# Designing an antibody Fv against ribosomal protein uL29

The target, bacterial large ribosomal subunit protein uL29: MKPADVRALSPEAKEQKLQELYGEWRDLRFQEAVGQMTATTRIREIRKDIARVKTIQTEAQRAVERSA

The starting Fv, numbered sequentially along each chain: VH: QVQLVQSGAEVKKPGASVKVSCKASGYTFTSPAFNWVRQAPGQGLEWMGWINAKSGETNYAQKVQGRVTMTADTSTSTAYMDLRSLRSDDTAVYYCARLGPPSSDYDEDDLQVWGQGTTVTVSS VL: DIVMTQTPLSLSVTPGQPASISCKSSQSVVDIFGFTYLYWYLQKPGQPPQLLIYEASKRASGVPDRFSGSGSGTDFTLKISRVEAEDVGIYYCMQVYQSPLTFGQGTKVEIK

Modelled complex:
């Protein structure tokens, strides 16, 4: 997921995207542990996407604080 | 309605091998892995490993690494666990299980299903 | 390997009274996002194990609300608010945080 695509999301849509990523993370971790799928690449991608969304949320919060 | 039916009880001497089968009925492609867990008499549960019947990938517990081979036959929906060089402490009930995510987002077929168990007795 | 330690190993309970079972892991079974990979199973006499609690505190479908799970990090507790005759069996905690999957020693619950 590209940074620009994340920045285009509303604050509510960013939070919803995070919840979707957390749900997928949890499910893939369980499935990999019990052998249902090999998910090493997707797990790594989700971790990066979560970090990207959280960083952009922090940038947006700081921008609001400066304009106050 | 997924069910797991295992092969019957086995009596073996030390040094022999045993092959336990686990046939799945009510087939689902969403849960291709079979986990094997054993329970010695009066003891707790011990995970032995899993096989993914779709990919053929396996993961074995270190304690049985080198003595166990897990296989699957997709045409008969049957998983197998072959334990070699048997010792008396391999005496146990052997379970196969299909472990699905216990999330509320899945129907009952994605929940956990265990076979009835296969008693393997290793004695002189 | 993550060692799972249960206490007590045996519990004799008067019907209608509460029961509490502790499970301690040798290392954290909580990931970097706060998800807990701790499960509770009940093995009734003559039966294979059945799932009671997943993610430390969430009841599996069909599990009565007298069963509750709690804890975090390395310390977990299963509570039965009012023990019934059908609750007899051996209770196991299990971690799926990392391979190999490991179980506690089991806690046998009996009615006295």
């Amino acid at each position: 997921m590209k940074p620009a695509d994340v920045r285009a999301l509303s604050p509510e849509a960013k939070e919803q995207k995070l919840q979707e990523l957390y749900g997928e993370w949890r499910d893939l971790r369980f499935q990999e542990a019990v052998g249902q799928m090999t998910a090493t690449t997707r797990i790594r991608e989700i971790r990066k996407d979560i970090a990207r969304v959280k960083t952009i949320q922090t940038e947006a919060q700081r921008a609001v604080e400066r304009s106050a | 309605q997924v069910q797991l039916v295992q092969s019957g009880a086995e009596v073996k001497k030390p040094g022999a091998s045993v092959k336990v089968s686990c046939k799945a009925s009510g087939y689902t492609f969403t849960s291709p892995a079979f986990n094997w867990v054993r329970q010695a008499p009066g003891q707790g549960l011990e995970w032995m490993g899993w096989i993914n019947a779709k990919s053929g990938e396996t993961n074995y517990a270190q304690k049985v690494q080198g003595r166990v081979t897990m296989t699957a036959d997709t045409s008969t929906s049957t998983a197998y666990m072959d334990l070699r060089s048997l010792r008396s402490d391999d005496t146990a009930v052997y379970y196969c299980a299909r472990l699905g995510p216990p999330s509320s987002d899945y129907d009952e077929d994605d929940l956990q299903v265990w076979g009835q168990g296969t008693t393997v007795t290793v004695s002189s | 390997d993550i060692v799972m330690t249960q206490t007590p190993l045996s519990l004799s309970v008067t019907p209608g009274q509460p029961a509490s079972i502790s499970c301690k892991s040798s290392q954290s079974v909580v990931d970097i996002f706060g998800f807990t990979y701790l499960y509770w199973y009940l093995q009734k006499p003559g039966q294979p194990p059945q799932l009671l609690i997943y993610e430390a505190s969430k009841r599996a479908s069909g599990v009565p609300d007298r069963f509750s799970g709690s804890g975090s990090g390395t310390d977990f507790t299963l509570k039965i608010s009012r023990v019934e005759a059908e609750d007899v069996g051996i209770y196991y905690c299990m971690q799926v945080y990392q391979s190999p999957l490991t179980f506690g020693q089991g806690t046998k619950v009996e009615i006295k």

Every structure and binding outcome here is a computed prediction, and nothing has been measured.

## Aromatic contacts with the target's helices and loop

How do heavy-chain W to E at position 50 and light-chain W in place of K at position 58 rate for affinity? W50 hydrogen-bonds to the backbone of target A33 and rests against V34 and G35, while K58 sits near the like-charged target R26.

Strongly negative, the prediction says, and no reliable pose emerges. Losing the broad indole ring probably costs more than relieving charge repulsion could repay, though neither edit is tested alone.

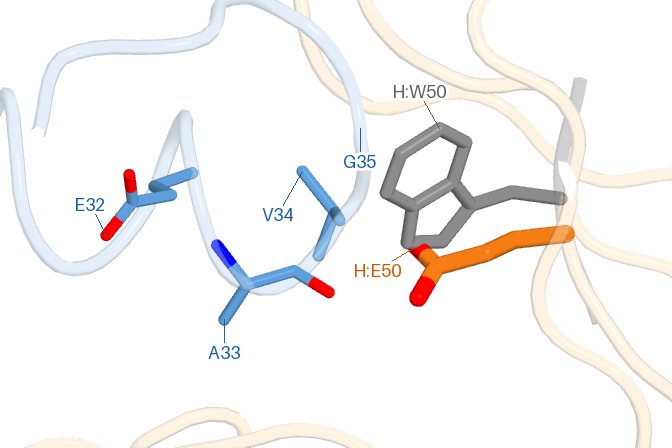
Heavy-chain W to E at position 50, overlaid on the earlier pose, with the old side chain gray, the new one orange and target E32, A33, V34 and G35 blue. These views use one predicted model apiece and draw its polar contacts as dashes; a bond that most other predictions lack is treated as absent in the text.

Does a variant with light-chain F to I at position 33 and K to I at position 58 gain or lose affinity? F33 nestles among target Y22, W25, R47 and I50, and K58 lies near target R26.

It loses predicted affinity, and its placement is uncertain. Isoleucine is hydrophobic but may fit the target's aromatic patch less well than a flat ring.

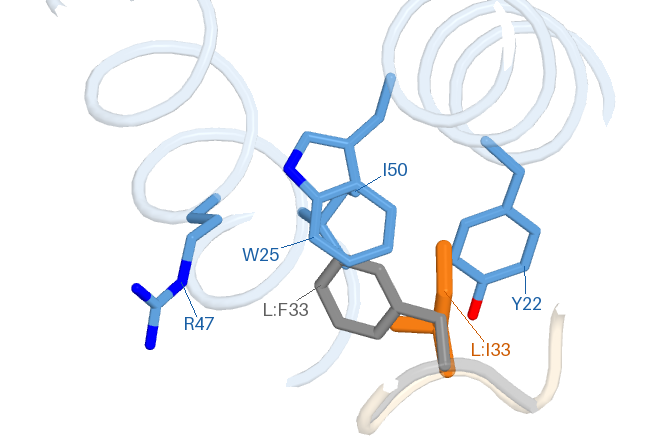
Light-chain F to I at position 33, beside target Y22, W25, R47 and I50.

If we make heavy-chain P to K at position 32, with light-chain F to L at position 33 and Y to L at position 37, do we lose affinity? P32 grazes target Q36, F33 occupies the aromatic patch, and Y37 lies against target R29.

Yes, predicted affinity falls sharply, with no dependable pose. The leucines may be poor substitutes for rings, but the lysine could also contribute.

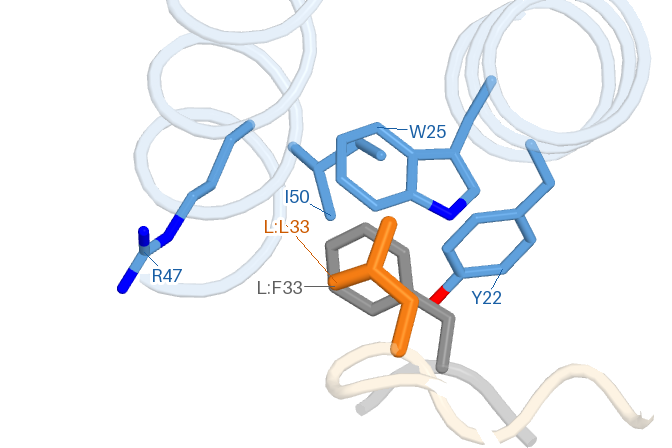
Light-chain F to L at position 33, beside target Y22, W25, R47 and I50.

What happens to affinity with heavy-chain G to L at position 100, plus light-chain F to Y at position 33 and Y to N at position 37? G100 brushes target F30 and Q36, while F33 meets the aromatic patch and Y37 meets target R29.

Computed affinity drops steeply, and the pose is unresolved. A buried hydroxyl or lost packing against the arginine could be responsible, but the edits cannot be separated.

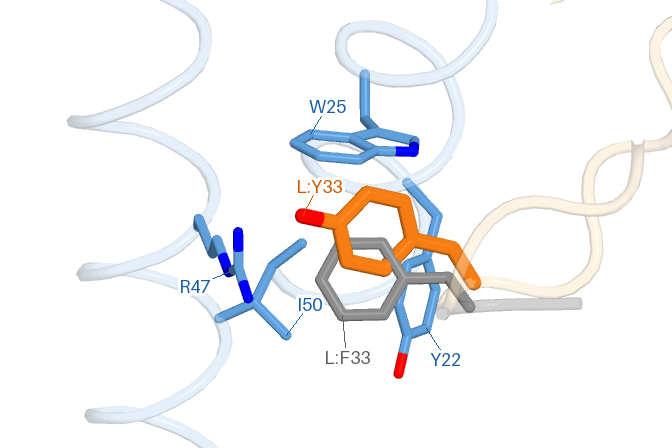
Light-chain F to Y at position 33, overlaid on the earlier pose beside target Y22, W25, R47 and I50.

Does light-chain F to G at position 33, alone, strengthen or weaken the complex? This removes the ring that touches target Y22, W25, R47 and I50.

It weakens the modelled complex and leaves no trustworthy pose. This isolated edit shows that F33 matters to the prediction, probably by burying hydrophobic surface.

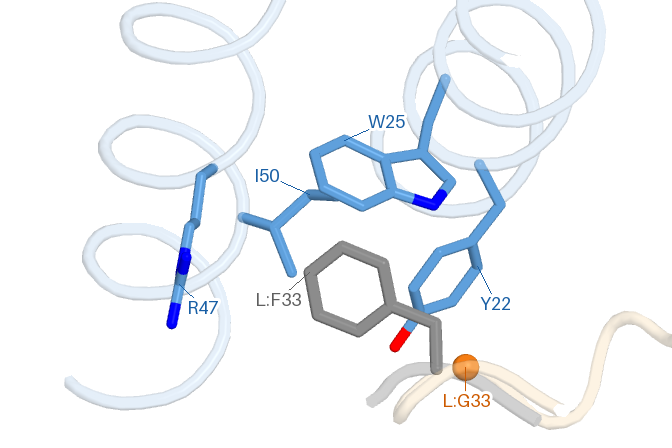
Light-chain F to G at position 33, overlaid on the earlier pose beside target Y22, W25, R47 and I50.

## Around target W25, R29 and F30

How should we rate heavy-chain L to N at position 99 and P to L at position 101, with light-chain F to E at position 35? L99 touches target V34 and hydrogen-bonds through its backbone to Q36. P101 meets target F30 and Q31, and F35 covers target Y22, W25 and R26.

Strongly negative for predicted affinity. No clear pose is found, perhaps because two hydrophobic contacts turn polar while the heavy-chain loop loses a stiffening proline.

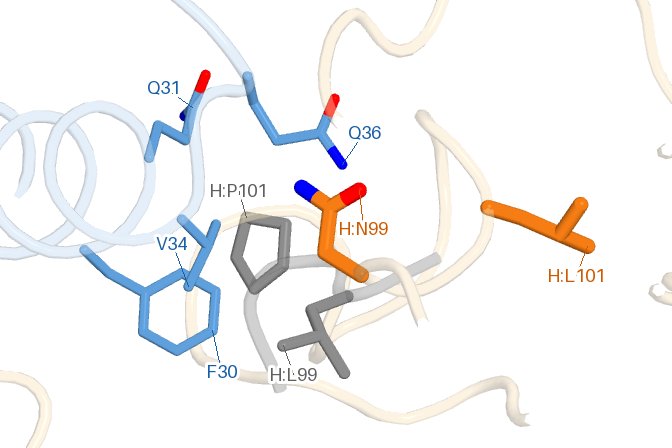
Heavy-chain L to N at position 99 and P to L at position 101, overlaid on the earlier pose beside target F30, Q31, V34 and Q36.

Is affinity gained or lost with light-chain D to G at position 31? D31 hydrogen-bonds to target W25 and forms a salt bridge with R29.

Much of the predicted affinity is lost, and the binder cannot be placed reliably. Glycine can make neither side-chain interaction and may also loosen the loop.

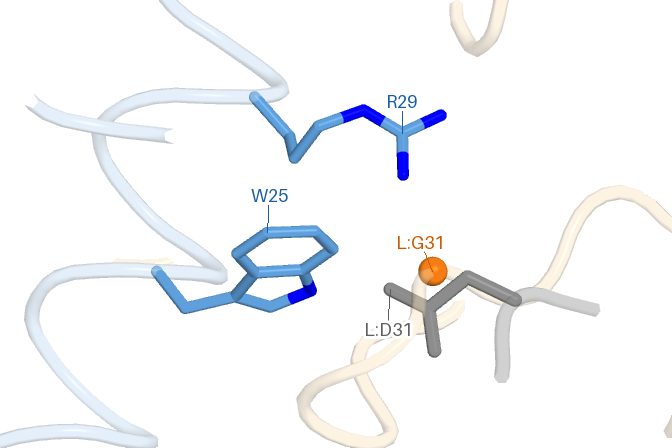
Light-chain D to G at position 31, overlaid on the earlier pose beside target W25 and R29.

Do we lose affinity with heavy-chain P to V at position 102 and light-chain V to A at position 96? Both original residues press against target F30.

Yes, modelled affinity falls. Light-chain A96 still reaches target F30, but heavy-chain V102 only grazes target D27, and heavy-chain P101 also loses contact with F30. Thinner packing around that ring is the likely cost.

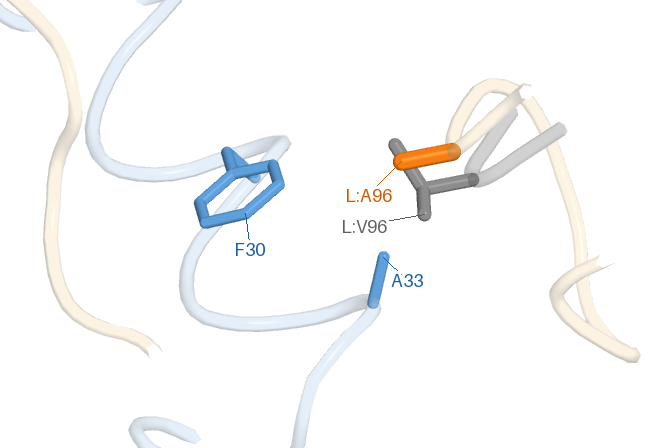
Light-chain V to A at position 96, beside target F30 and A33.

What does light-chain D to E at position 31 do to affinity? The aspartate bonds to target W25 and R29, and glutamate carries the same charge one carbon farther out.

It lowers predicted affinity, less severely than glycine, and leaves the pose uncertain. Charge appears to help, but the site seems to need aspartate's shorter reach too.

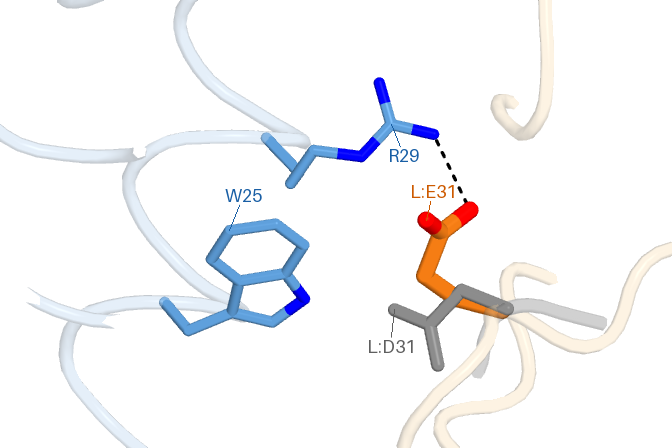
Light-chain D to E at position 31, beside target W25 and R29.

Do heavy-chain S to A at position 31 and L to Y at position 99, with light-chain F to L at position 35, strengthen or weaken the complex? S31 skims target Q36, L99 contacts target V34 and Q36, and F35 covers target Y22, W25 and R26.

They greatly weaken the computed complex, which has no settled pose. Tyrosine may crowd its site, or leucine may cover too little of the helix.

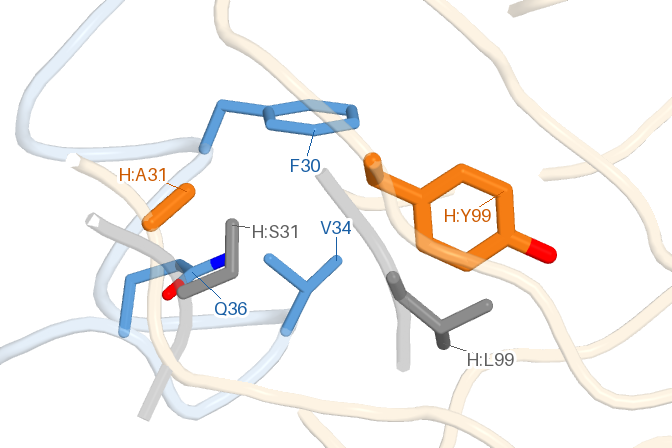
Heavy-chain L to Y at position 99 and S to A at position 31, beside target F30, V34 and Q36.

## Target R47 and the helix leading into the loop

How do three light-chain edits rate together: I to E at position 32, Y to F at position 97 and S to T at position 99? I32 leans on target R47, Y97's backbone hydrogen-bonds to target R29, and S99 has no consistent contact.

Positive for predicted affinity, so all three enter the running best, replacing the starting design. Light-chain E32 forms a salt bridge with target R47, F97 keeps the backbone bond, and T99 touches target A33. The charge pair and added packing plausibly outweigh losses elsewhere, including heavy-chain L99's bond to target Q36, though no single edit can take the credit.

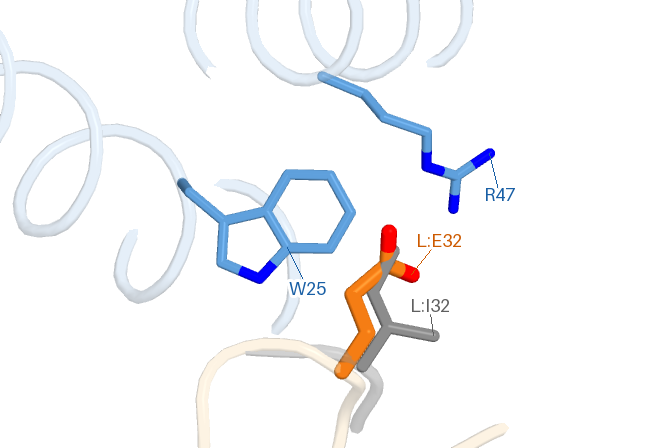
Light-chain I to E at position 32, beside target W25 and R47.

Does the running best gain or lose affinity with heavy-chain G to V at position 100? The glycine only brushes target F30 and Q36.

It gains predicted affinity, and the edit is carried forward. Valine's own contacts remain faint, but heavy-chain L99 now touches target F30 and regains its bond to Q36, while heavy-chain P101 reaches target D27. Heavy-chain N52 and E57 each lose a hydrogen bond. Valine may help by restricting the loop and positioning its neighbors.

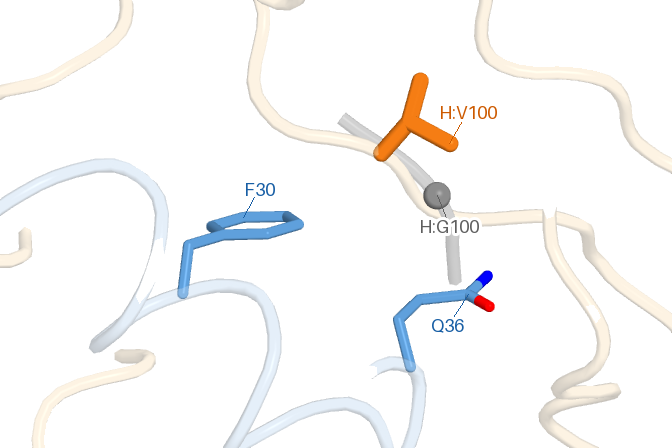
Heavy-chain G to V at position 100, beside target F30 and Q36.

If we make heavy-chain E to N at position 57 and Q to M at position 112, with light-chain F to Y at position 35, do we lose affinity? E57 rests on target T38, Q112 grazes target F30, and F35 covers target Y22, W25 and R26.

Yes, expected affinity falls sharply. M112 gains packing against target F30, but N57 scarcely reaches target T38 and Y35 loses target W25. Light-chain D31 also loses its salt bridge to target R29, suggesting that the added hydroxyl may disturb this light-chain loop.

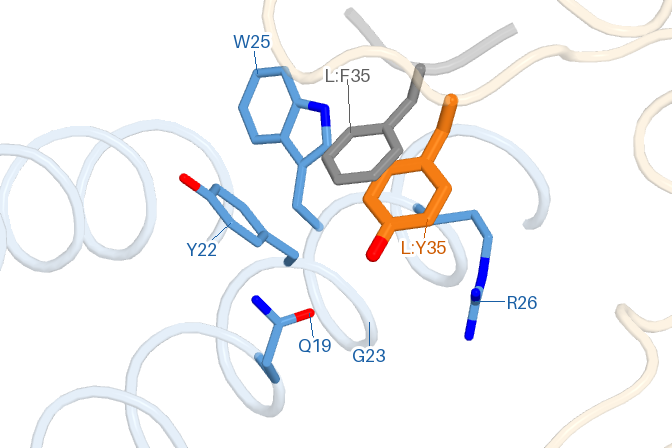
Light-chain F to Y at position 35, beside target Q19, Y22, G23, W25 and R26.

What do heavy-chain Y to P at position 106 and light-chain L to F at position 101 do to affinity? Y106 makes no lasting contact, and L101 touches target A33.

They lower predicted affinity greatly. F101 reaches target A33 and V34, P106 stays out of contact, and heavy-chain L99 loses its hold on target F30 and Q36. The contacts do not explain so large a drop, though loop strain from proline or crowding by phenylalanine might.

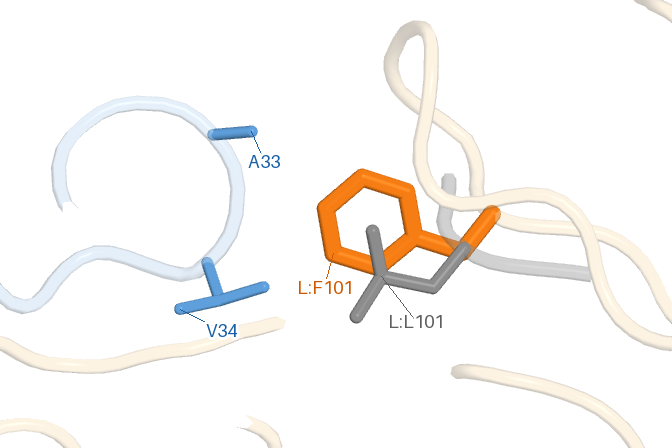
Light-chain L to F at position 101, beside target A33 and V34.

Is the complex strengthened or weakened by heavy-chain Y to F at position 106 and light-chain F to G at position 97? Y106 has no regular target partner, and F97 bonds to target R29 through its backbone.

Weakened, by prediction. G97 keeps that bond, but light-chain T99 loses target A33. The ring at position 97 may therefore support the shape of its loop.

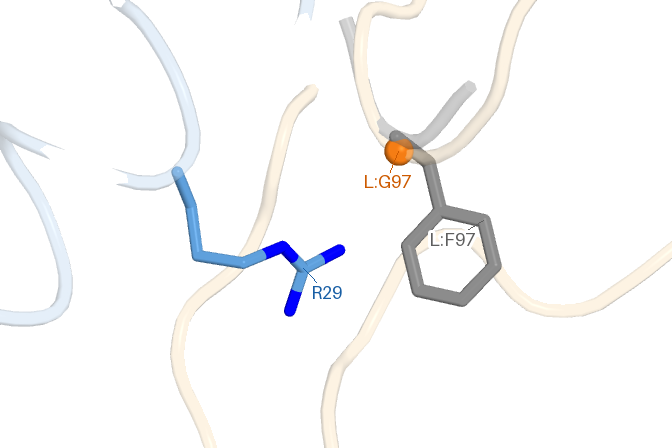
Light-chain F to G at position 97, beside target R29.

## The target loop from G35 to T38

Are heavy-chain P to T at position 32 and E to Q at position 57 positive, negative or null for affinity? P32 skims target Q36, and E57 rests on target T38.

Roughly null in the prediction, so the running best stands. T32 still only skims target Q36, while Q57 adds a hydrogen bond to target T38. Bonds to target Q36 shift from heavy-chain A33 and L99 to S31 and N52, so gains and losses may cancel.

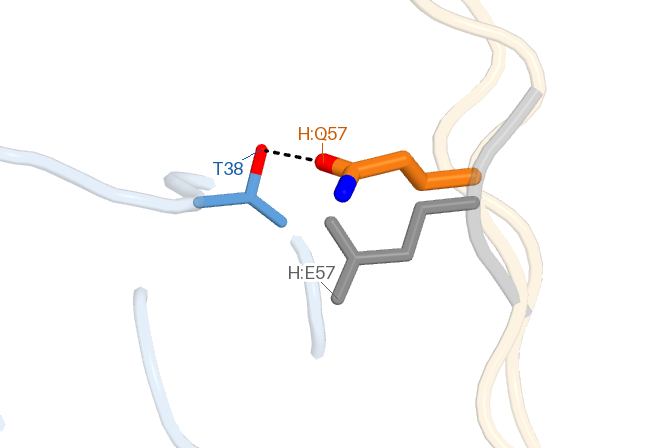
Heavy-chain E to Q at position 57, beside target T38.

Does a variant with heavy-chain A to D at position 33 and D to N at position 107 gain or lose affinity? The alanine lies against target G35 and Q36, bonding to Q36 through its backbone, while D107 has no stable contact.

It gains predicted affinity and becomes the running best. D33 keeps the packing and bonds to target Q36 through its side chain, a plausible benefit since a carboxylate suits glutamine's amide. N107 stays out of contact but may contribute. The surrounding contacts shift just as in the variant carrying heavy-chain P106, so those shifts alone cannot explain the gain.

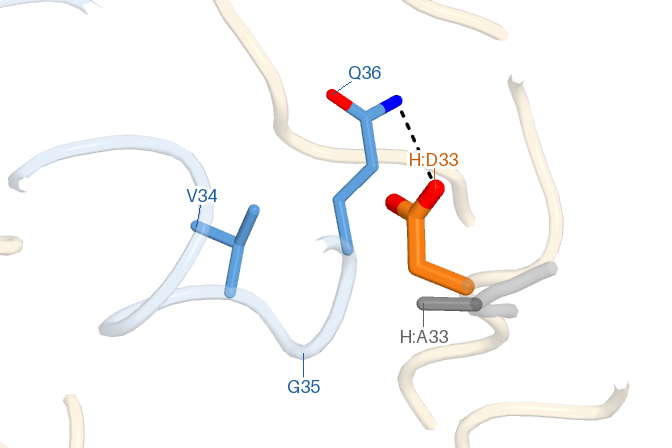
Heavy-chain A to D at position 33, beside target V34, G35 and Q36.

Do we lose affinity with heavy-chain W to L at position 50 and S to T at position 55, plus light-chain E to W at position 32? W50 holds target A33, V34 and G35, S55 has no persistent contact, and light-chain E32 pairs with target R47.

Yes, computed affinity falls steeply, without a credible pose. Losing both the indole's contacts and the salt bridge is the likely cause.

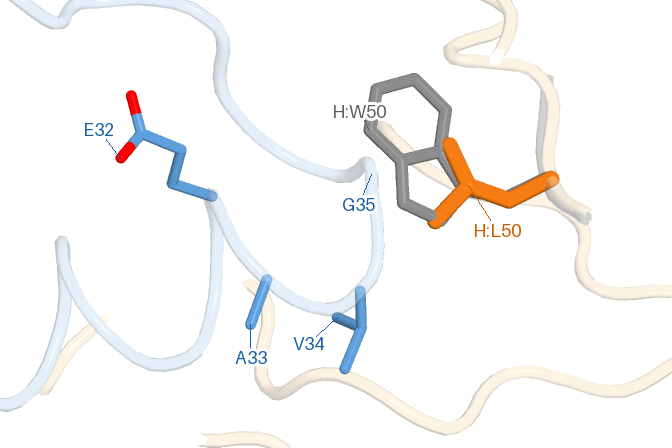
Heavy-chain W to L at position 50, overlaid on the earlier pose beside target E32, A33, V34 and G35.

## The whole interface

The overall best design: VH: QVQLVQSGAEVKKPGASVKVSCKASGYTFTSPDFNWVRQAPGQGLEWMGWINAKSGETNYAQKVQGRVTMTADTSTSTAYMDLRSLRSDDTAVYYCARLVPPSSDYNEDDLQVWGQGTTVTVSS VL: DIVMTQTPLSLSVTPGQPASISCKSSQSVVDEFGFTYLYWYLQKPGQPPQLLIYEASKRASGVPDRFSGSGSGTDFTLKISRVEAEDVGIYYCMQVFQTPLTFGQGTKVEIK

It carries heavy-chain D33, V100 and N107 with light-chain E32, F97 and T99, and is predicted to bind far better than the starting design.

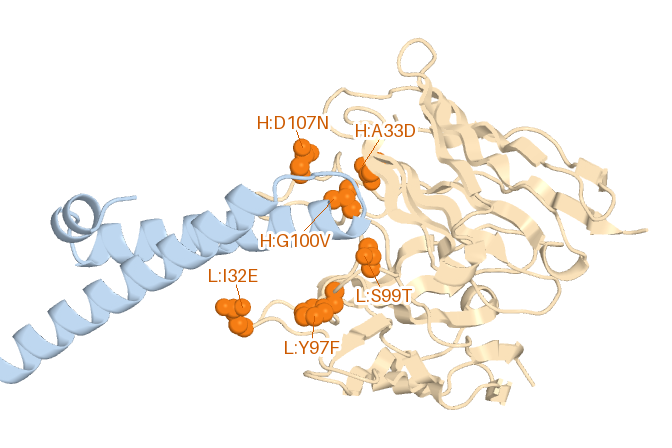
The final complex, with the target pale blue, the binder pale orange and side chains that differ from the start as orange spheres.

On the light chain, the predictions favor phenylalanines at positions 33 and 35 against target Y22 and W25, a short acid at position 31 for target W25 and R29, and an acid at position 32 facing target R47. They also favor keeping light-chain Y37 and V96 and heavy-chain P101 and P102 along the helix bearing target R29 and F30.

At the target loop, they favor heavy-chain tryptophan at position 50, leucine at position 99, valine over glycine at position 100, and aspartate at position 33 to meet target Q36. Only light-chain positions 31 and 33 and heavy-chain position 100 are tested alone, so the other preferences are less certain.

The predictions argue against stripping contact rings, trusting conservative edits such as D to E to be harmless, or assuming that extra contacts always make a better binder.